# Redesigning a nanobody against an Alloprevotella DUF5991 protein

The target, a DUF5991 domain-containing protein from Alloprevotella: MNKKKTLGFKVKDASWQGTYEYYLQASELPPVFVGYTLDIKRNSCIFEGNGQMVTFRILCAVKNESENELTLVYGRSLSEMNSLSQSLQRSPSLVKLYRHNGKYYLQSPCIVDKKGRANVKVACEKLKASN

The starting nanobody, numbered sequentially along its chain: EVQLLESGGGEVQPGGSLRLSCAASGFSVSWIGISWYRQAPGKQREWVSIINRDGDTYYAESVKGRFTISRDNAKNTLYLQMSSLRAEDTAVYYCARPDFRRASSSGSGFGNYWGQGTLVTVKP

In silico complex, binder last:
């Protein structure tokens, strides 16, 4: 790779701003979750995973933004590095956010669906923004 | 902002019934598993029941067969129907959902969004 781009951290369209979440429930008794959040603010995009073997908090750079798709890449880790965050640092795409008809979807190498398939679109919930 | 508000607590005779409500805002109750917890005086908070995204329900052994969790998606409200109440059910009851942005300082785990709680007292 002989050409280096400096990517920004700002999303141009403010309508992307908000917190998006996806989770899997690993156990019912007691209830155990693995959760992922993408928090898009005016000057930052933070992708975070929390749960059993899923632990990372990454400040994202914006690689591509269109009307219905946002592609984010690894900027820097905001938490202690581990094997997962090191793998994500090497990924060509950290997380993609899609919107269609008022619905939102996430896609990431580290996110699996209910069938265990990685890096596929999964439906997510956009939370209301904090005041 | 995610908020949870419990109501419906009160005093009841042994063998009696109560229905607790948990009004949710800032998210859809159909999106995520939501639990009831309780805390008796002088004891640690314990899990009671959960209804998950798919509508499947699960219960702690101590309440199985006596308590029923449900939700009303149109009202964005979670319910706990309690029957055959016993003195040991006396507690403050809380609804809760995971807060996936609350990681521990060691990089694992998460906390919950909690309501303020509603008191259930089963008279002797």
């Amino acid at each position: 790779m002989n050409k280096k781009k400096t990517l920004g951290f700002k999303v141009k369209d403010a309508s992307w701003q908000g917190t998006y979440e996806y989770y899997l429930q690993a156990s019912e008794l007691p209830p155990v979750f693995v959760g992922y959040t993408l928090d898009i603010k005016r000057n930052s995009c933070i992708f975070e995973g929390n749960g059993q073997m899923v632990t990372f908090r990454i400040l994202c750079a914006v690689k591509n933004e269109s009307e219905n798709e946002l592609t984010l890449v690894y900027g820097r880790s905001l938490s202690e590095m581990n094997s997962l965050s090191q793998s994500l640092q090497r990924s060509p795409s950290l997380v993609k956010l899609y919107r269609h008809n008022g619905k939102y979807y996430l896609q990431s190498p580290c996110i699996v669906d209910k069938k265990g398939r990685a890096n596929v679109k999964v439906a997510c919930e956009k939370l209301k923004a904090s005041n | 902002e995610v908020q949870l508000l419990e109501s419906g607590g009160g005093e009841v005779q042994p063998g009696g019934s109560l229905r607790l409500s948990c009004a949710a805002s800032g998210f859809s109750v159909s999106w995520i598993g939501i639990s009831w917890y309780r805390q008796a005086p002088g004891k640690q908070r314990e899990w009671v029941s959960i209804i998950n995204r798919d509508g499947d329900t699960y219960y702690a052994e101590s309440v199985k067969g006596r308590f029923t969790i449900s939700r009303d998606n149109a009202k964005n409200t979670l319910y706990l129907q309690m029957s055959s109440l016993r003195a040991e059910d006396t507690a403050v009851y809380y609804c809760a959902r995971p807060d996936f942005r609350r990681a521990s300082s060691s990089g694992s785990g998460f906390g919950n969004y909690w309501g303020q709680g509603t008191l259930v007292t089963v008279k002797p």

All structures and binding changes here are computed predictions, not laboratory measurements.

## 1. What does Trp31→Met do in the binder's CDR1 loop?

Result: Predicted affinity falls. In the parent, Trp31 rests against target Glu21, Cys124 and Glu125 and makes a backbone hydrogen bond to Tyr23. The methionine design cannot be placed reliably, perhaps because a thin, flexible chain is a poor replacement for a broad ring.

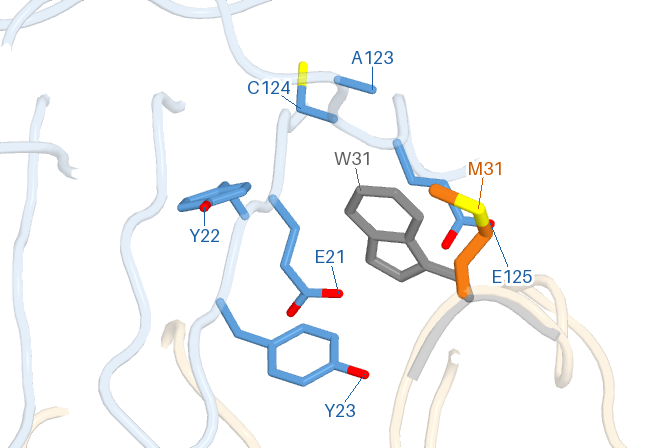
Trp31→Met, with the old side chain gray, the new one orange and target residues, including Glu21, Cys124 and Glu125, blue. Throughout, dashed lines are the polar contacts of just the one model drawn; the text goes by what most predictions agree on, which may be fewer bonds.

## 2. What about Trp31→Met + Ala103→Gly?

Result: This design also scores below the parent. Ala103, in CDR3, only grazes target Glu48 and Asn50. The binding pose is again uncertain, and the added flexibility of glycine does not appear to make up for losing the tryptophan.

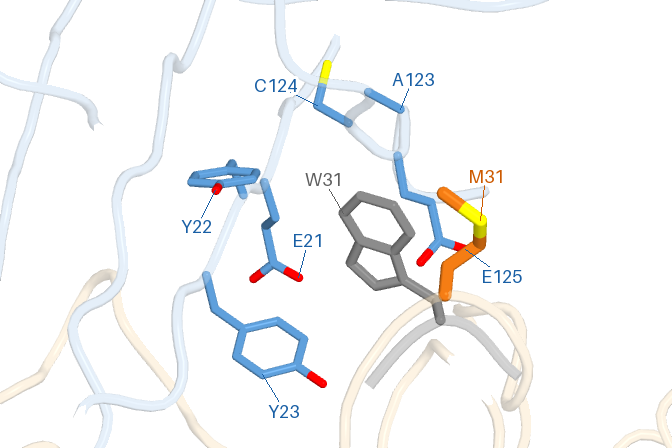
Trp31→Met beside target Glu21, Tyr23 and Glu125.

## 3. How does Ile32→Trp fare in CDR1?

Result: The substitution is predicted to destabilize the complex. Ile32 leans on target Tyr23. A much larger side chain may crowd that ring, although there is no dependable structure to confirm it.

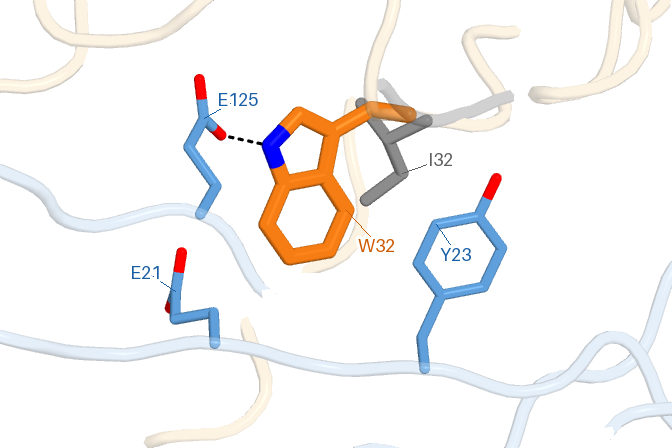
Ile32→Trp near target Glu21, Tyr23 and Glu125.

## 4. What happens with Tyr58→Trp + Phe100→Gly?

Result: Predicted affinity falls sharply. Tyr58, in CDR2, contacts target Glu28, while Phe100, in CDR3, lies across the target's strands at Glu21, Tyr23, Phe33 and Gly35. The design has no clear binding mode. Deleting the phenyl ring is a plausible cause, but the bulkier residue at 58 could contribute.

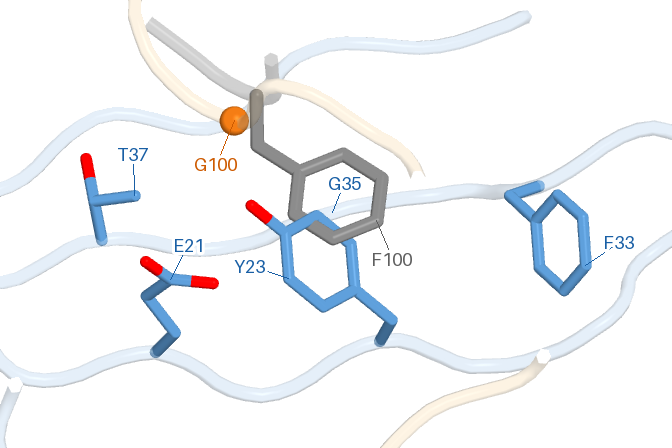
Phe100→Gly with target Tyr23, Phe33 and Gly35.

## 5. How does Asp54→Glu + Arg97→His compare?

Result: It scores far below the parent. Asp54, in CDR2, just reaches target Lys114, and Arg97, in CDR3, forms a salt bridge with target Glu21. Histidine is shorter and mostly uncharged, so it probably cannot keep that bridge. With two substitutions and an uncertain pose, the cause stays open.

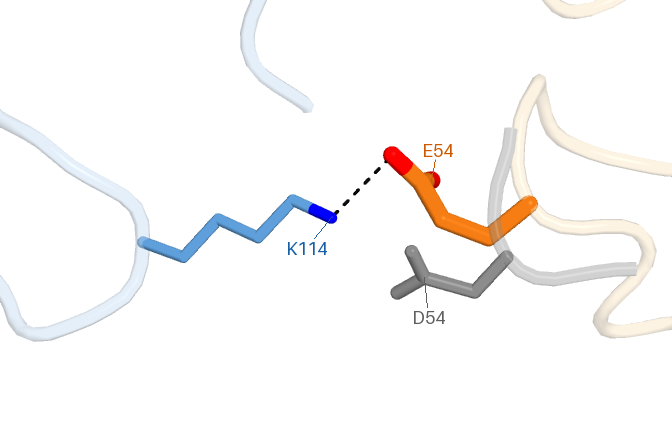
Asp54→Glu beside target Lys114.

## 6. What follows from Arg53→Ile + Arg97→Tyr?

Result: Predicted affinity is much lower. Arg53, in CDR2, lies against target Tyr23 and hydrogen-bonds to it. Isoleucine's side chain cannot form hydrogen bonds, and tyrosine at 97 offers target Glu21 no positive charge. Either loss might explain why no convincing complex emerges.

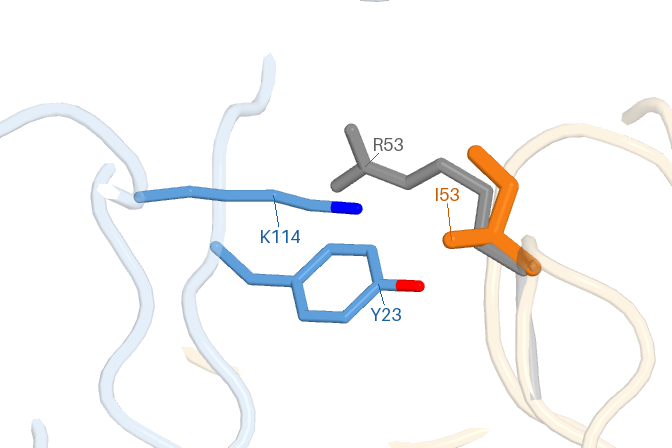
Arg53→Ile, laid onto the parent's pose, near target Tyr23 and Lys114.

## 7. What does Ile32→Ser change?

Result: Predicted affinity rises, and this design becomes the parent. Serine keeps little of isoleucine's contact with target Tyr23, but CDR2 gains hydrogen bonds: Asn52 to target Gln25, and a backbone bond from Arg53 to Tyr23. Taken with design 3, this suggests that less bulk at 32 lets the neighboring loop settle against the target.

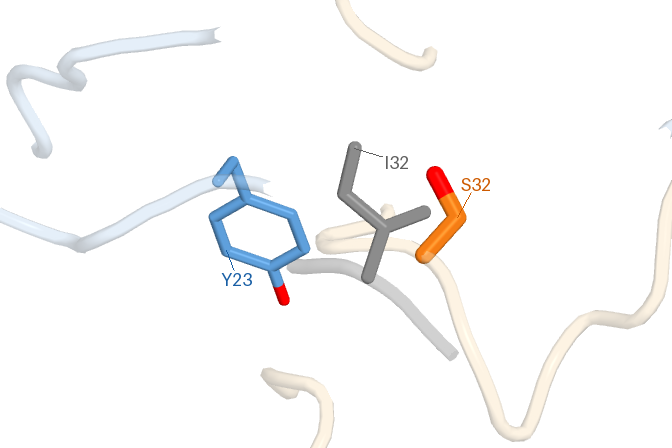
Ile32→Ser next to target Tyr23.

## 8. Where does Arg53→Tyr + Phe100→Ile land?

Result: The pair is predicted to destabilize the complex severely. Both original residues press on target Tyr23, and Phe100 also covers Phe33 and Gly35. Branched isoleucine may fit this surface less well than a flat ring, or tyrosine may disturb the hydrogen bonds at 53. The modelled pose is too uncertain to say.

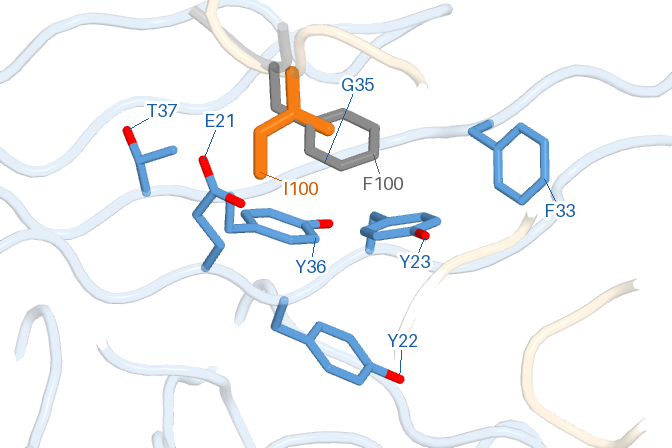
Phe100→Ile among target Tyr23, Phe33 and Gly35.

## 9. What is the effect of Tyr58→Phe + Arg101→Ala?

Result: The design scores far below the parent. Arg101, in CDR3, forms a salt bridge with target Asp39 and contacts Thr37 and Glu48. Alanine has neither the charge nor the reach, whereas position 58, beside target Glu28, loses only a hydroxyl. The arginine seems the likelier cause, though it is not tested alone and the design has no reliable pose.

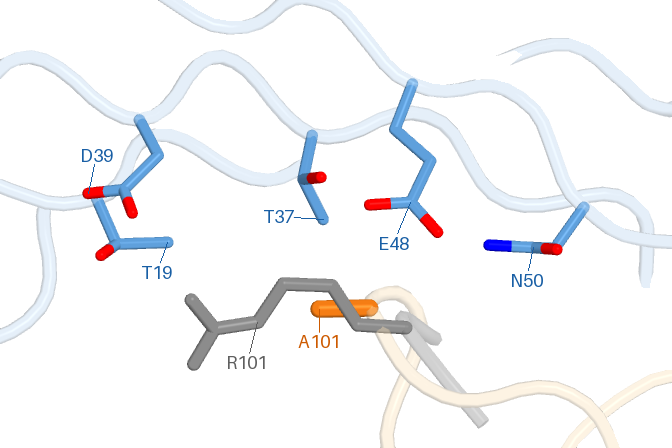
Arg101→Ala with target Thr37, Asp39 and Glu48.

## 10. How does Gly33→Ala + Ile50→Leu perform?

Result: Predicted affinity is much higher, and both substitutions carry forward. In CDR1, Ala33 keeps glycine's backbone hydrogen bond to target Tyr23 and adds a methyl group against the rings of target Tyr23 and Phe33. In CDR2, Leu50 touches target Pro31 and Phe33 as isoleucine does, while Tyr58 gains contact with target Gln25. Filling a small hydrophobic gap could explain the gain, but the two substitutions cannot be separated.

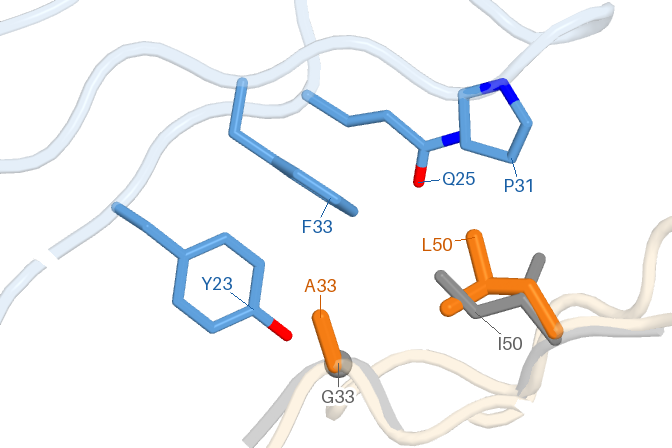
Gly33→Ala + Ile50→Leu with target Tyr23, Gln25, Pro31 and Phe33.

## 11. What does Gly26→Arg + Phe27→Arg do in CDR1?

Result: Predicted affinity falls steeply. In the parent, both positions only skim the target near Leu127. Arg27 gains a salt bridge with target Glu21 and rests on Leu127, while Arg26 brushes target Leu127 and Lys128. These added contacts do not explain the loss.

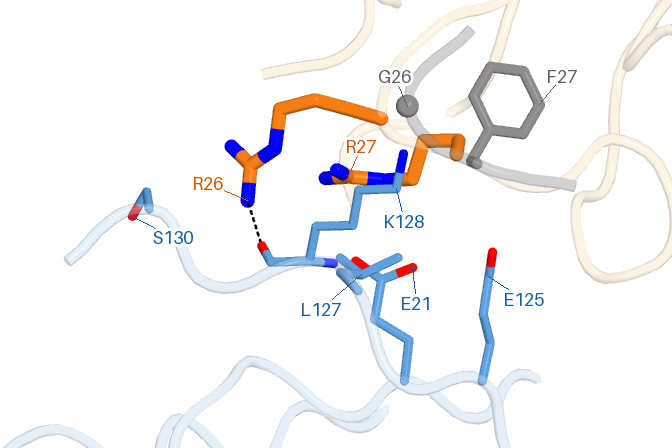
Gly26→Arg + Phe27→Arg near target Glu21, Leu127 and Lys128.

## 12. And Ser108→Val + Phe110→Asn in CDR3?

Result: Predicted affinity is essentially unchanged, so the parent stays. Ser108 pairs backbone to backbone with target Phe33, whereas valine merely grazes target Val32. Asn110 keeps little of Phe110's contact with target Phe33 and Asn50. Meanwhile, binder Arg101 trades contact with target Thr37 for a hydrogen bond to Thr19. This end of CDR3 seems fairly tolerant.

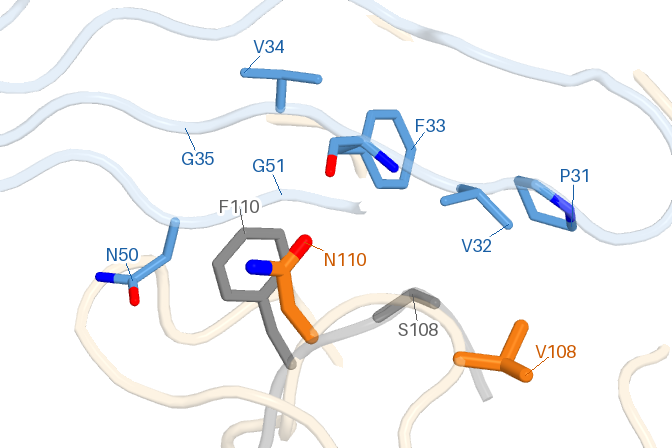
Ser108→Val + Phe110→Asn beside target Val32, Phe33 and Asn50.

## 13. What comes of Asn52→Arg + Pro98→Leu?

Result: The design scores far below the parent. Asn52, in CDR2, hydrogen-bonds to target Gln25, and Pro98, in CDR3, sits on target Phe33. No trustworthy pose emerges. Arginine may be too long for its site, or the loop may need proline's rigidity.

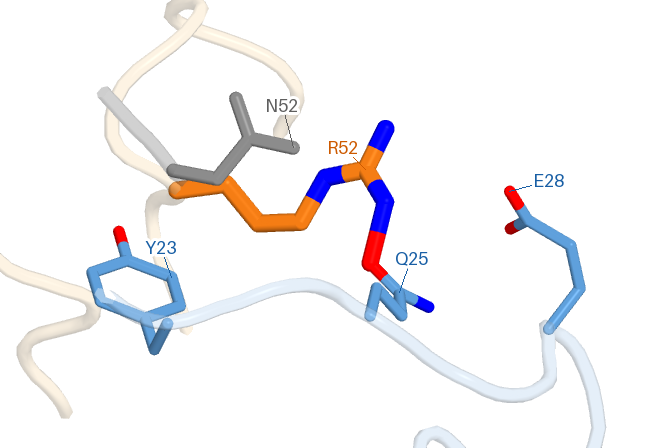
Asn52→Arg near target Tyr23, Gln25 and Glu28.

## 14. How does Tyr58→Pro + Phe100→Ser turn out?

Result: Predicted affinity is far lower. Pro58 gives up tyrosine's contacts with target Gln25 and Glu28. Ser100 hydrogen-bonds to target Glu21 but no longer covers Tyr23 and Phe33. Binder Ser32 and Pro98 gain contacts with Tyr23, yet Asn52 and Arg53 lose their hydrogen bonds, and binder Asp99 approaches the similarly charged Glu21. The new contacts apparently cannot replace the aromatic packing and the CDR2 bonds.

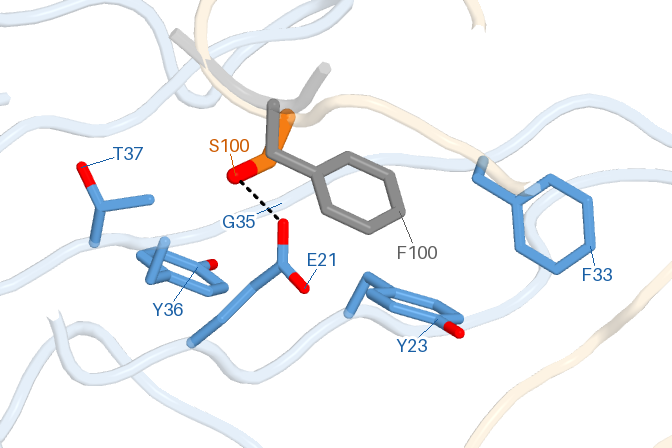
Phe100→Ser with target Glu21, Tyr23, Phe33 and Gly35.

## 15. What does Ala103→Pro + Ser108→Asn do in CDR3?

Result: The pair is predicted to stabilize the complex, giving a new parent. Pro103 sits against target Asn50, which alanine scarcely reaches. Asn108 preserves serine's packing and backbone pairing with target Phe33. Proline may help by adding contact and stiffening the loop, though its contribution is not isolated.

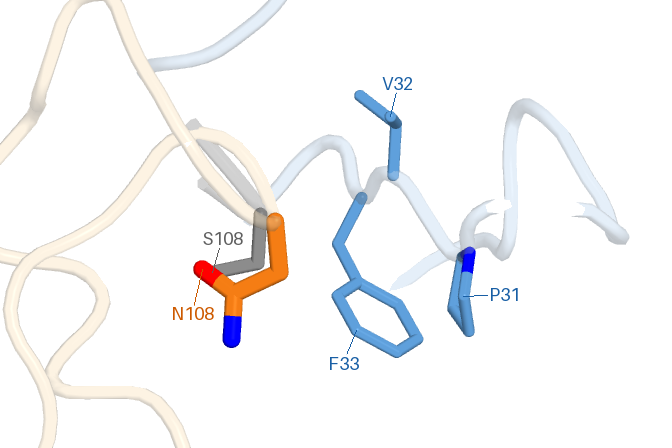
Ser108→Asn beside target Pro31, Val32 and Phe33.

## 16. How does Ser28→Met + Asn108→Arg fare?

Result: It scores below the parent. In CDR1, Met28 retains the backbone hydrogen bond to target Glu125. Arg108 loses hold of target Phe33 and only brushes Val32, while binder Arg101 gains contact with target Glu48. Design 12 loses the same Phe33 contacts at no overall cost, so they do not fully explain this drop.

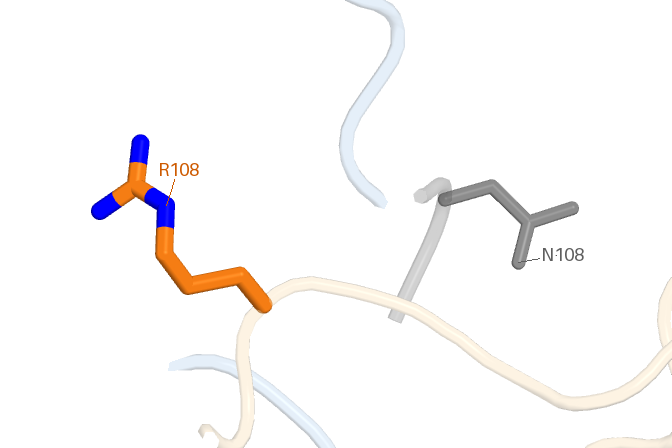
Asn108→Arg, with the parent laid onto the new pose and no target residue close enough to be drawn.

## What this target wants from a binder

Design 15 is the best overall and scores far above the start. It carries Ile32→Ser + Gly33→Ala + Ile50→Leu + Ala103→Pro + Ser108→Asn.

Its sequence: EVQLLESGGGEVQPGGSLRLSCAASGFSVSWSAISWYRQAPGKQREWVSLINRDGDTYYAESVKGRFTISRDNAKNTLYLQMSSLRAEDTAVYYCARPDFRRPSSSGNGFGNYWGQGTLVTVKP

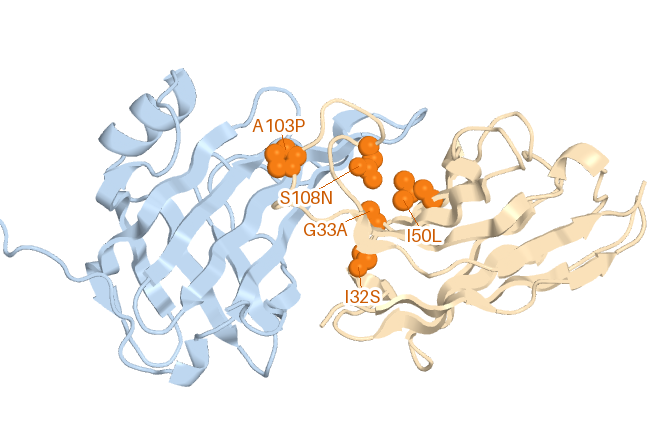
The final complex, with the target pale blue, the binder pale orange and side chains that differ from the start as orange spheres.

The predictions favor close hydrophobic packing around target Tyr23 and Phe33, supplied by binder Ala33, Leu50, Pro98 and the ring of Phe100, with a small residue at 32. On the flanks, binder Trp31 covers target Ala123 through Glu125, framework Trp47 meets target Leu29 and Pro31, Tyr58 lies on target Gln25 and Glu28, and Pro103 touches target Asn50.

They also favor matched polar partners around that core. Binder Arg97, Arg101 and Asp54 form salt bridges with target Glu21, Asp39 and Lys114, respectively, while binder Asn52 and Arg53 hydrogen-bond to target Gln25 and Tyr23.

The predictions argue against methionine at 31, tryptophan at 32 and paired arginines at 26 and 27. Every design that replaces Arg53, Tyr58, Arg97, Phe100 or Arg101 also scores far below its parent. Each of those includes a second substitution, so the individual costs are unknown, but keeping these residues is the safer choice.